# Editing a minibinder against an Eggerthellaceae amino acid-binding protein

Target, an amino acid-binding protein from Eggerthellaceae: MIDQLTVFLGNTEGRLTALCKALGDAGIQMHALALADTTDYGLVRIICDNPAKAMASLGEEGFAASLAKVVAVEVPNVPGGLAQVFGVFDGTELNIEYCYCFADARRSAIVALKTGEEAMELLTKAGFTVLHPNDLYAA

Starting binder: SRERQLRKIVHILRDDMGVDLVNPSDNERRTIKIVLKMMGFTDLDAAQEELLALNAEIEAAAQ

This is the structural model for those sequences.
Amino acid sequence: MIDQLTVFLGNTEGRLTALCKALGDAGIQMHALALADTTDYGLVRIICDNPAKAMASLGEEGFAASLAKVVAVEVPNVPGGLAQVFGVFDGTELNIEYCYCFADARRSAIVALKTGEEAMELLTKAGFTVLHPNDLYAA
Amino acid sequence: SRERQLRKIVHILRDDMGVDLVNPSDNERRTIKIVLKMMGFTDLDAAQEELLALNAEIEAAAQ
Repeated sequence: MIDQLTVFLGNTEGRLTALCKALGDAGIQMHALALADTTDYGLVRIICDNPAKAMASLGEEGFAASLAKVVAVEVPNVPGGLAQVFGVFDGTELNIEYCYCFADARRSAIVALKTGEEAMELLTKAGFTVLHPNDLYAA
Repeated sequence: SRERQLRKIVHILRDDMGVDLVNPSDNERRTIKIVLKMMGFTDLDAAQEELLALNAEIEAAAQ
């Protein structure tokens, strides 16, 4: 699994811009940013190249941040490719709490899945490429 | 109600953010207080203990 950076924004204006600037100032490259907005608060999910450094830097800046584990898997670059990925979970009791897609210029589309770690083996056995820290984090 | 708000914050911290509410680290405790403050709570030490106690009740009921 890989670390997703999760940041609570509340409903305060300008916090997303401040977050992106803080990560940029720390030299953190973002691979993905997904805003999860509810009626009461905003929350942002980030895949980046150095989650540990991002956590430390954001903590120093007073952001409410944490790390969560997600499964990252390459999506076949064809119509219905994402449906093929989700089809692996048909007939299982695995719950996908949420997901989001992102792209790397050197890879096909990637989907991040908030689900149990057993999903990694199911996806690998089905022939999909599951990503690991070495695929996404800075060396 | 206060309990309803605390249940919402448990969901945010545990389910949305992946914060360990059973045995939070010092960094996680700071995160909990920041979220409580942003959600309008005062007396953040007491609110944190209420939140952690409520989470323990929720997990016990889910067994």

All structures and binding outcomes here are computed predictions, and none has been measured.

## Trial 1

The starting binder is the reference, the best design so far. Three changes are made to it: histidine 11 to tyrosine, aspartate 15 to methionine and methionine 39 to tryptophan. The first two original residues graze target Tyr41 and Glu97 respectively, while Met39 rests on target Phe8.

The predicted outcome for binding is a decline. The model cannot place the variant reliably. Tryptophan may crowd Phe8, but any of the edits could be responsible.

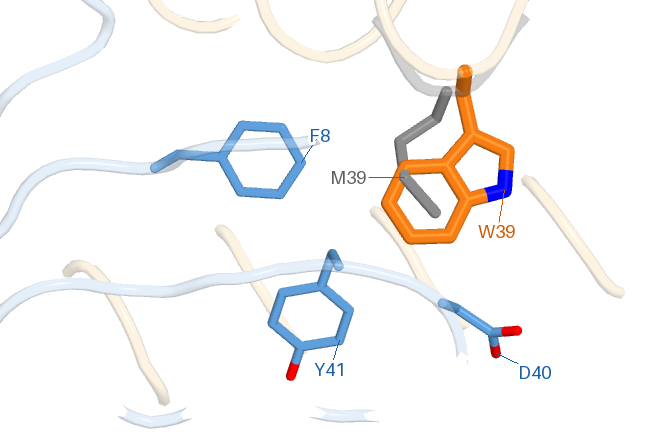
Methionine 39 to tryptophan near target Phe8, Asp40 and Tyr41, with the old side chain gray, the new one orange and target residues blue. The close-ups each come from a single predicted structure, whose polar contacts are dashed; a bond that most other predictions lack is treated as absent in the text.

## Trial 2

Binder aspartate 15, on the first helix and just within reach of target Glu97, goes to serine.

Predicted binding verdict: steady, so the reference stays. Serine grazes Glu97 too, suggesting that this charge matters little.

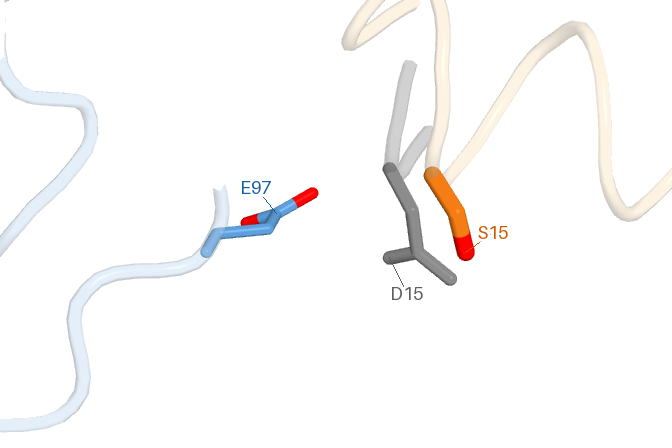
Aspartate 15 to serine, with target Glu97.

## Trial 3

The edit is binder methionine 17 to serine. Met17, on the first helix, lies against target Phe8, Ala65 and Ser66 and makes a backbone hydrogen bond to Ser66.

From what the model says, this likely diminishes binding. No dependable binding position emerges. Serine still has a backbone, so the probable loss is methionine's long hydrophobic side chain.

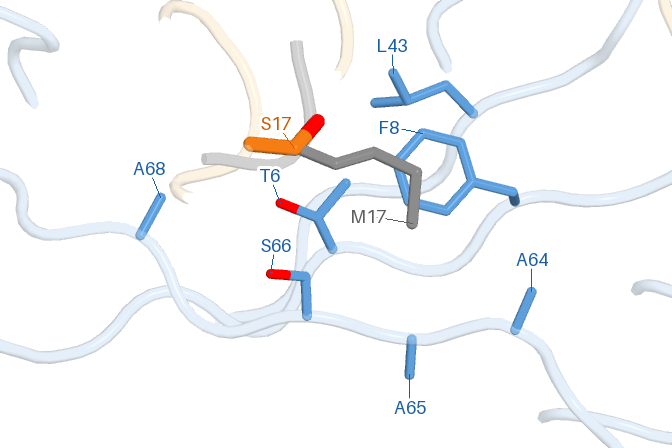
Methionine 17 to serine among target residues including Phe8, Ala65 and Ser66.

## Trial 4

The binder edits are isoleucine 12 to tryptophan, valine 35 to tyrosine and methionine 38 to leucine. All three original residues touch target Phe8; Ile12 also meets Tyr41, and Met38 meets Leu9.

What these edits produce is much weaker predicted binding. The binder's placement becomes uncertain. Two new large rings may overfill the space around Phe8, though no edit is tested alone.

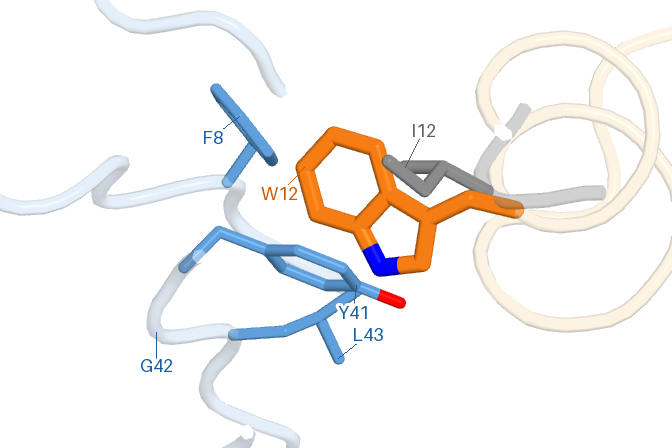
Isoleucine 12 to tryptophan, overlaid on the reference pose, near target Phe8, Tyr41 and Leu43.

## Trial 5

Three changes are made to the binder: methionine 17 to phenylalanine, isoleucine 34 to valine and methionine 38 to phenylalanine. Both methionines contact target Phe8, while Ile34, on the second helix, covers target Gly62, Phe63 and Ala64.

The predicted outcome is a steep decline, with no trustworthy complex. All three replacements are hydrophobic, which suggests that shape matters as well as greasiness.

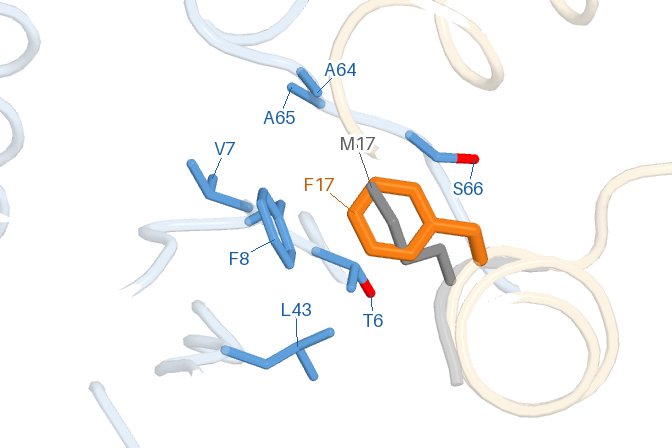
Methionine 17 to phenylalanine near target Thr6, Phe8, Leu43 and Ser66.

## Trial 6

The binder takes aspartate 15 to phenylalanine, methionine 17 to lysine and valine 19 to alanine. Asp15 skims target Glu97, loop residue Val19 skims target Ser66, and Met17 sits against target Phe8, Ala65 and Ser66.

Predicted binding verdict: greatly worsened. The model finds no convincing arrangement. A charge in Met17's hydrophobic seat is a plausible cause, although the other edits may contribute.

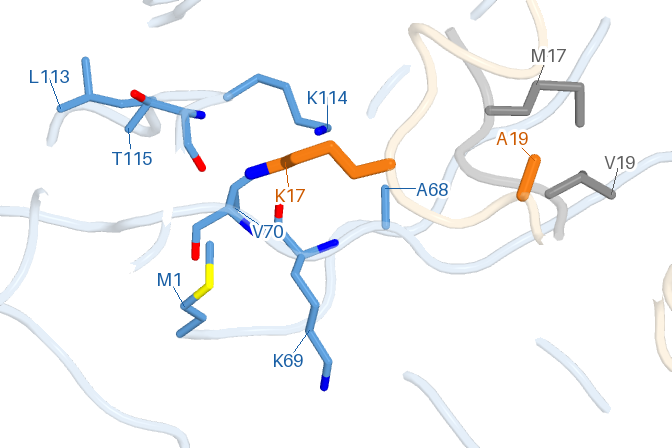
Methionine 17 to lysine and valine 19 to alanine, overlaid on the reference pose, with target residues including Ala68, Lys69 and Lys114.

## Trial 7

The edit is binder aspartate 16 to glutamate. Asp16, on the first helix, hydrogen-bonds to target Tyr41 and leans on target Leu43.

The model says this likely enhances binding, and the variant becomes the reference. Glu16 keeps both contacts and adds a salt bridge to target Arg45. One extra methylene apparently brings the carboxylate within reach of the arginine.

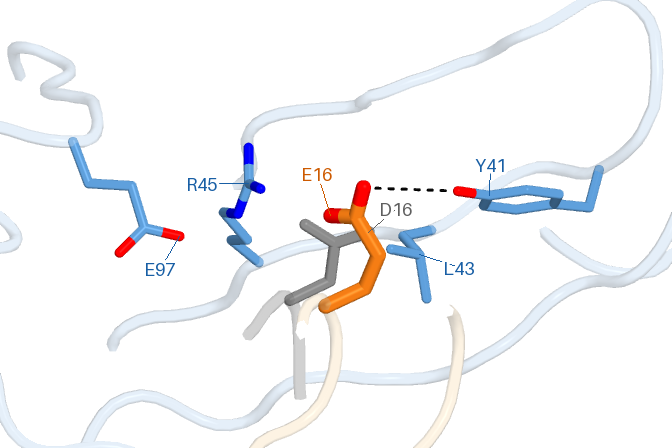
Aspartate 16 to glutamate, with target Tyr41, Leu43, Arg45 and Glu97.

## Trial 8

The binder's second helix receives asparagine 27 to phenylalanine and methionine 38 to glutamine. Asn27 has no lasting target contact, while Met38 touches target Phe8 and Leu9.

What the pair produces is tighter predicted binding, and both edits carry forward. Phe27 settles onto Met55 and Gly59 of a target helix, where glycine's lack of a side chain leaves room for a ring. Gln38 keeps Phe8 and trades Leu9 for a hydrogen bond to the target's Gly10 backbone. Either gain could outweigh two apparent costs: binder Ile34 leaves target Phe63, and binder Glu16 nears the like-charged target Glu97.

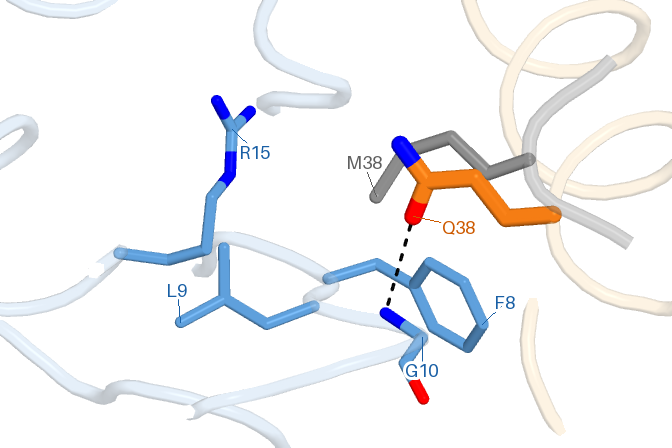
Methionine 38 to glutamine, with target Phe8, Leu9, Gly10 and Arg15.

## Trial 9

Two changes are made to the binder: lysine 8 to alanine and isoleucine 12 to serine. Lys8 forms a salt bridge with target Asp40, Ile12 contacts target Phe8, and both touch target Tyr41.

The predicted outcome is a decline. The smaller residues keep the same neighbors, but the salt bridge is gone and serine offers less hydrophobic surface. Binder Phe27 and Thr31 also lose packing contacts, hinting that the whole binder shifts.

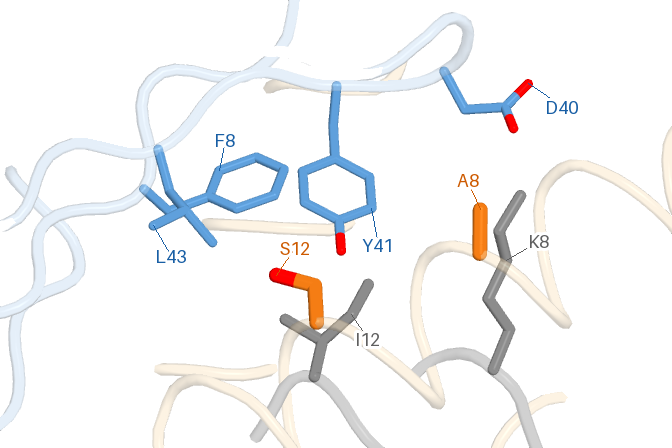
Isoleucine 12 to serine and lysine 8 to alanine, with target Phe8, Asp40, Tyr41 and Leu43.

## Trial 10

The binder edits are phenylalanine 27 to histidine and glutamine 38 back to methionine. Phe27 covers target Met55 and Gly59; Gln38 touches target Phe8 and bonds to the Gly10 backbone.

Predicted binding verdict: worsened. His27 keeps Met55 and hydrogen-bonds to the target's Ala65 backbone, but leaves Gly59. Met38 touches target Phe8, Leu9 and Arg15 without the Gly10 bond. The new contacts seemingly fail to repay the lost ones.

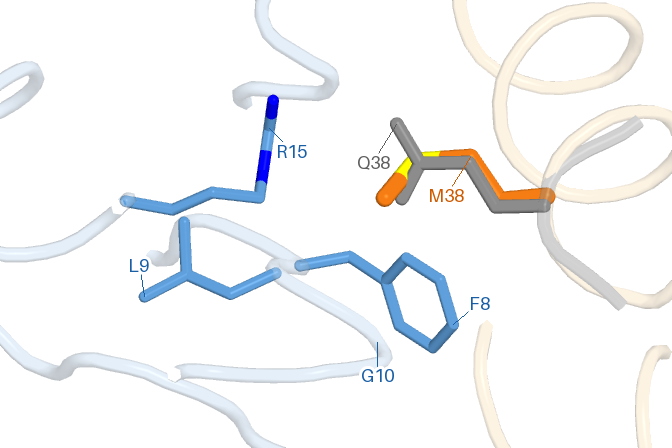
Glutamine 38 to methionine, with target Phe8, Leu9, Gly10 and Arg15.

## Trial 11

The binder takes glycine 18 to aspartate, arginine 30 to asparagine and threonine 31 to valine. Gly18, in the loop, brushes target Ser66 and Leu67. Arg30 has no stable contact, and Thr31 touches target Ala64 and hydrogen-bonds to the Ala65 backbone.

By the model's account, these edits likely enhance binding, and all three enter the reference. Asp18 meets target Ala68 and forms a salt bridge with Lys114, a plausible but unisolated source of the gain. Asn30 makes no steady contact, and Val31 keeps Ala64 without the hydrogen bond. Binder Met17 exchanges target Ala65 and Ser66 packing for Leu43, and binder Glu16 no longer sits close to target Glu97.

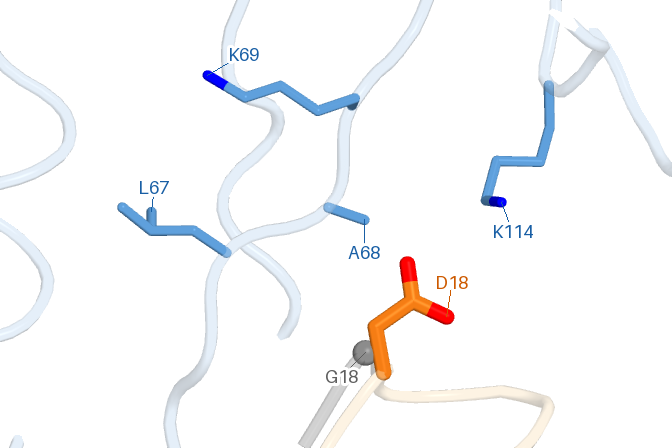
Glycine 18 to aspartate, with target Leu67, Ala68, Lys69 and Lys114.

## Trial 12

The binder edits are phenylalanine 27 to tryptophan and valine 35 to leucine. Phe27 lies on target Met55 and Gly59, and Val35 on target Phe8.

What they produce is weaker predicted binding. Leu35 still reaches Phe8, but Trp27 has no lasting contact, and binder Gln38 loses its bond to target Gly10. The larger side chains may unsettle the second helix.

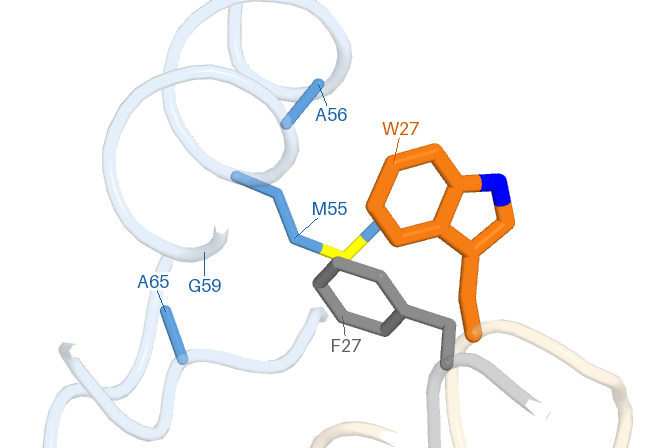
Phenylalanine 27 to tryptophan, with target Met55, Ala56, Gly59 and Ala65.

## Trial 13

Two changes are made to the binder: aspartate 18 to glutamate and methionine 39 to leucine. Asp18 engages target Ala68 and Lys114, while Met39 touches target Phe8.

The predicted outcome is essentially no change, so neither is kept. These contacts all survive, probably because each edit preserves the chemistry. An added hydrogen bond from Glu18 to the target's Lys69 backbone brings no evident net gain.

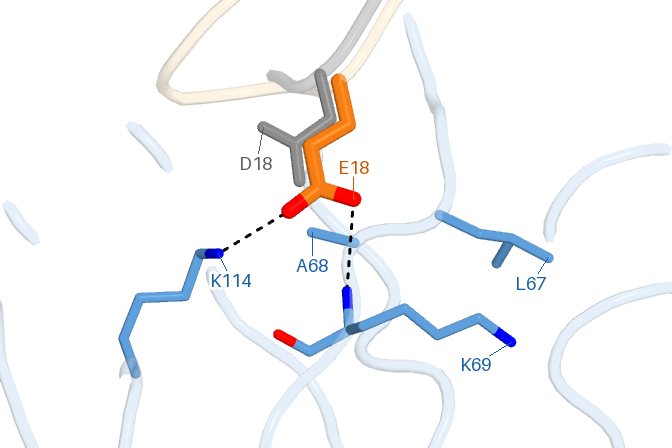
Aspartate 18 to glutamate, with target Leu67, Ala68, Lys69 and Lys114.

## Trial 14

The binder receives aspartate 15 to glutamate, methionine 17 to alanine and glutamine 38 to glutamate. Asp15 grazes target Glu97. Met17 contacts target Phe8, Leu43 and Ser66, and Gln38 contacts target Phe8 and Gly10.

Predicted binding verdict: sharply worsened. The model cannot settle on a complex. Alanine removes most of Met17's side chain, and glutamate lacks glutamine's hydrogen-bond donor; either could matter.

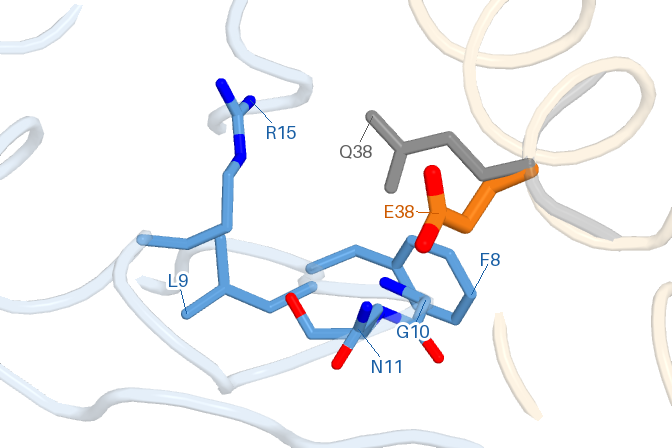
Glutamine 38 to glutamate, overlaid on the reference pose, near target Phe8, Gly10 and Arg15.

## Trial 15

The binder edits are glutamate 16 to isoleucine, phenylalanine 27 to histidine and glutamine 38 to tryptophan. On the target, the original residues engage Leu43 and Arg45, Met55 and Gly59, and Phe8 and Gly10 respectively.

The model suggests these edits likely diminish binding. Ile16 keeps Leu43 but forfeits the salt bridge, and His27 again trades Gly59 for the Ala65 backbone. Trp38 spreads over target Phe8, Gly10, Asp40 and Tyr41 without the hydrogen bond, while binder Met39 loses Phe8. Broader contact apparently cannot replace well-matched partners.

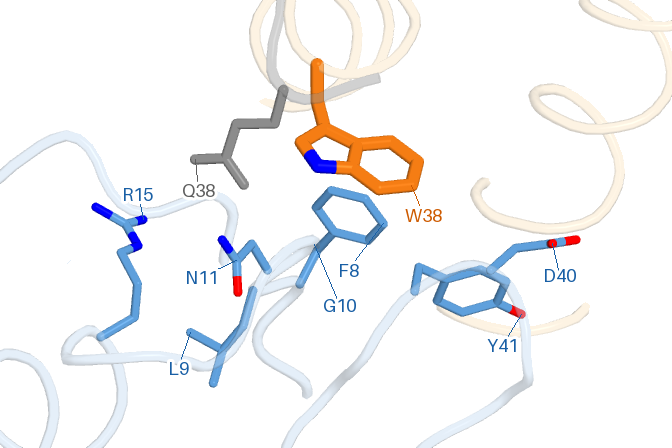
Glutamine 38 to tryptophan near target Phe8, Gly10, Asp40 and Tyr41.

## Trial 16

Binder aspartate 15, still only grazing target Glu97, goes to asparagine.

What this produces is practically unaltered predicted binding, and the reference stands. Asn15 is equally peripheral, echoing the serine result. Binder Met17 loses contact with target Leu43 at no clear cost.

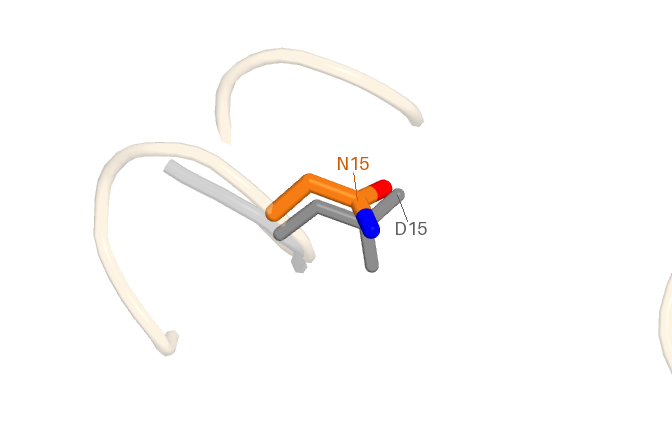
Aspartate 15 to asparagine, with no target residue near enough to draw.

## What the predictions favor

The best design comes from trial 11 and combines the edits of trials 7, 8 and 11. Its interface is confidently modelled, and its predicted binding is far better than the starting binder's.

Final binder: SRERQLRKIVHILRDEMDVDLVNPSDFERNVIKIVLKQMGFTDLDAAQEELLALNAEIEAAAQ

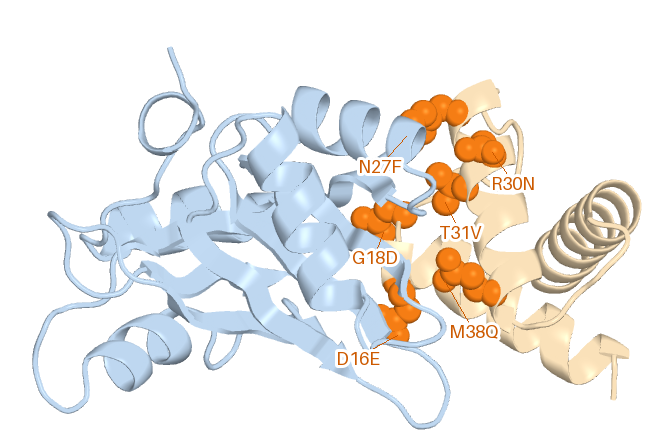
The final complex, with the target pale blue, the binder pale orange and side chains that differ from the start as orange spheres.

The predictions favor a snug, largely hydrophobic cluster around target Phe8, made by binder Ile12, Met17, Val35, Gln38 and Met39. Met17 looks especially important, since every variant replacing it loses a reliable placement. Binder Val31 and Ile34 cover target Ala64.

Around this core, they favor complementary charges: binder Lys8 for target Asp40, glutamate at 16 for target Arg45, and either acidic residue at 18 for target Lys114. The better designs also pair phenylalanine at 27, over target Met55 and Gly59, with glutamine at 38, bonded to the target's Gly10 backbone. Binder position 15 tolerates serine or asparagine.

The combined edits argue for avoiding bulky aromatics around Phe8, histidine or tryptophan at 27, and changes that sacrifice the salt bridges.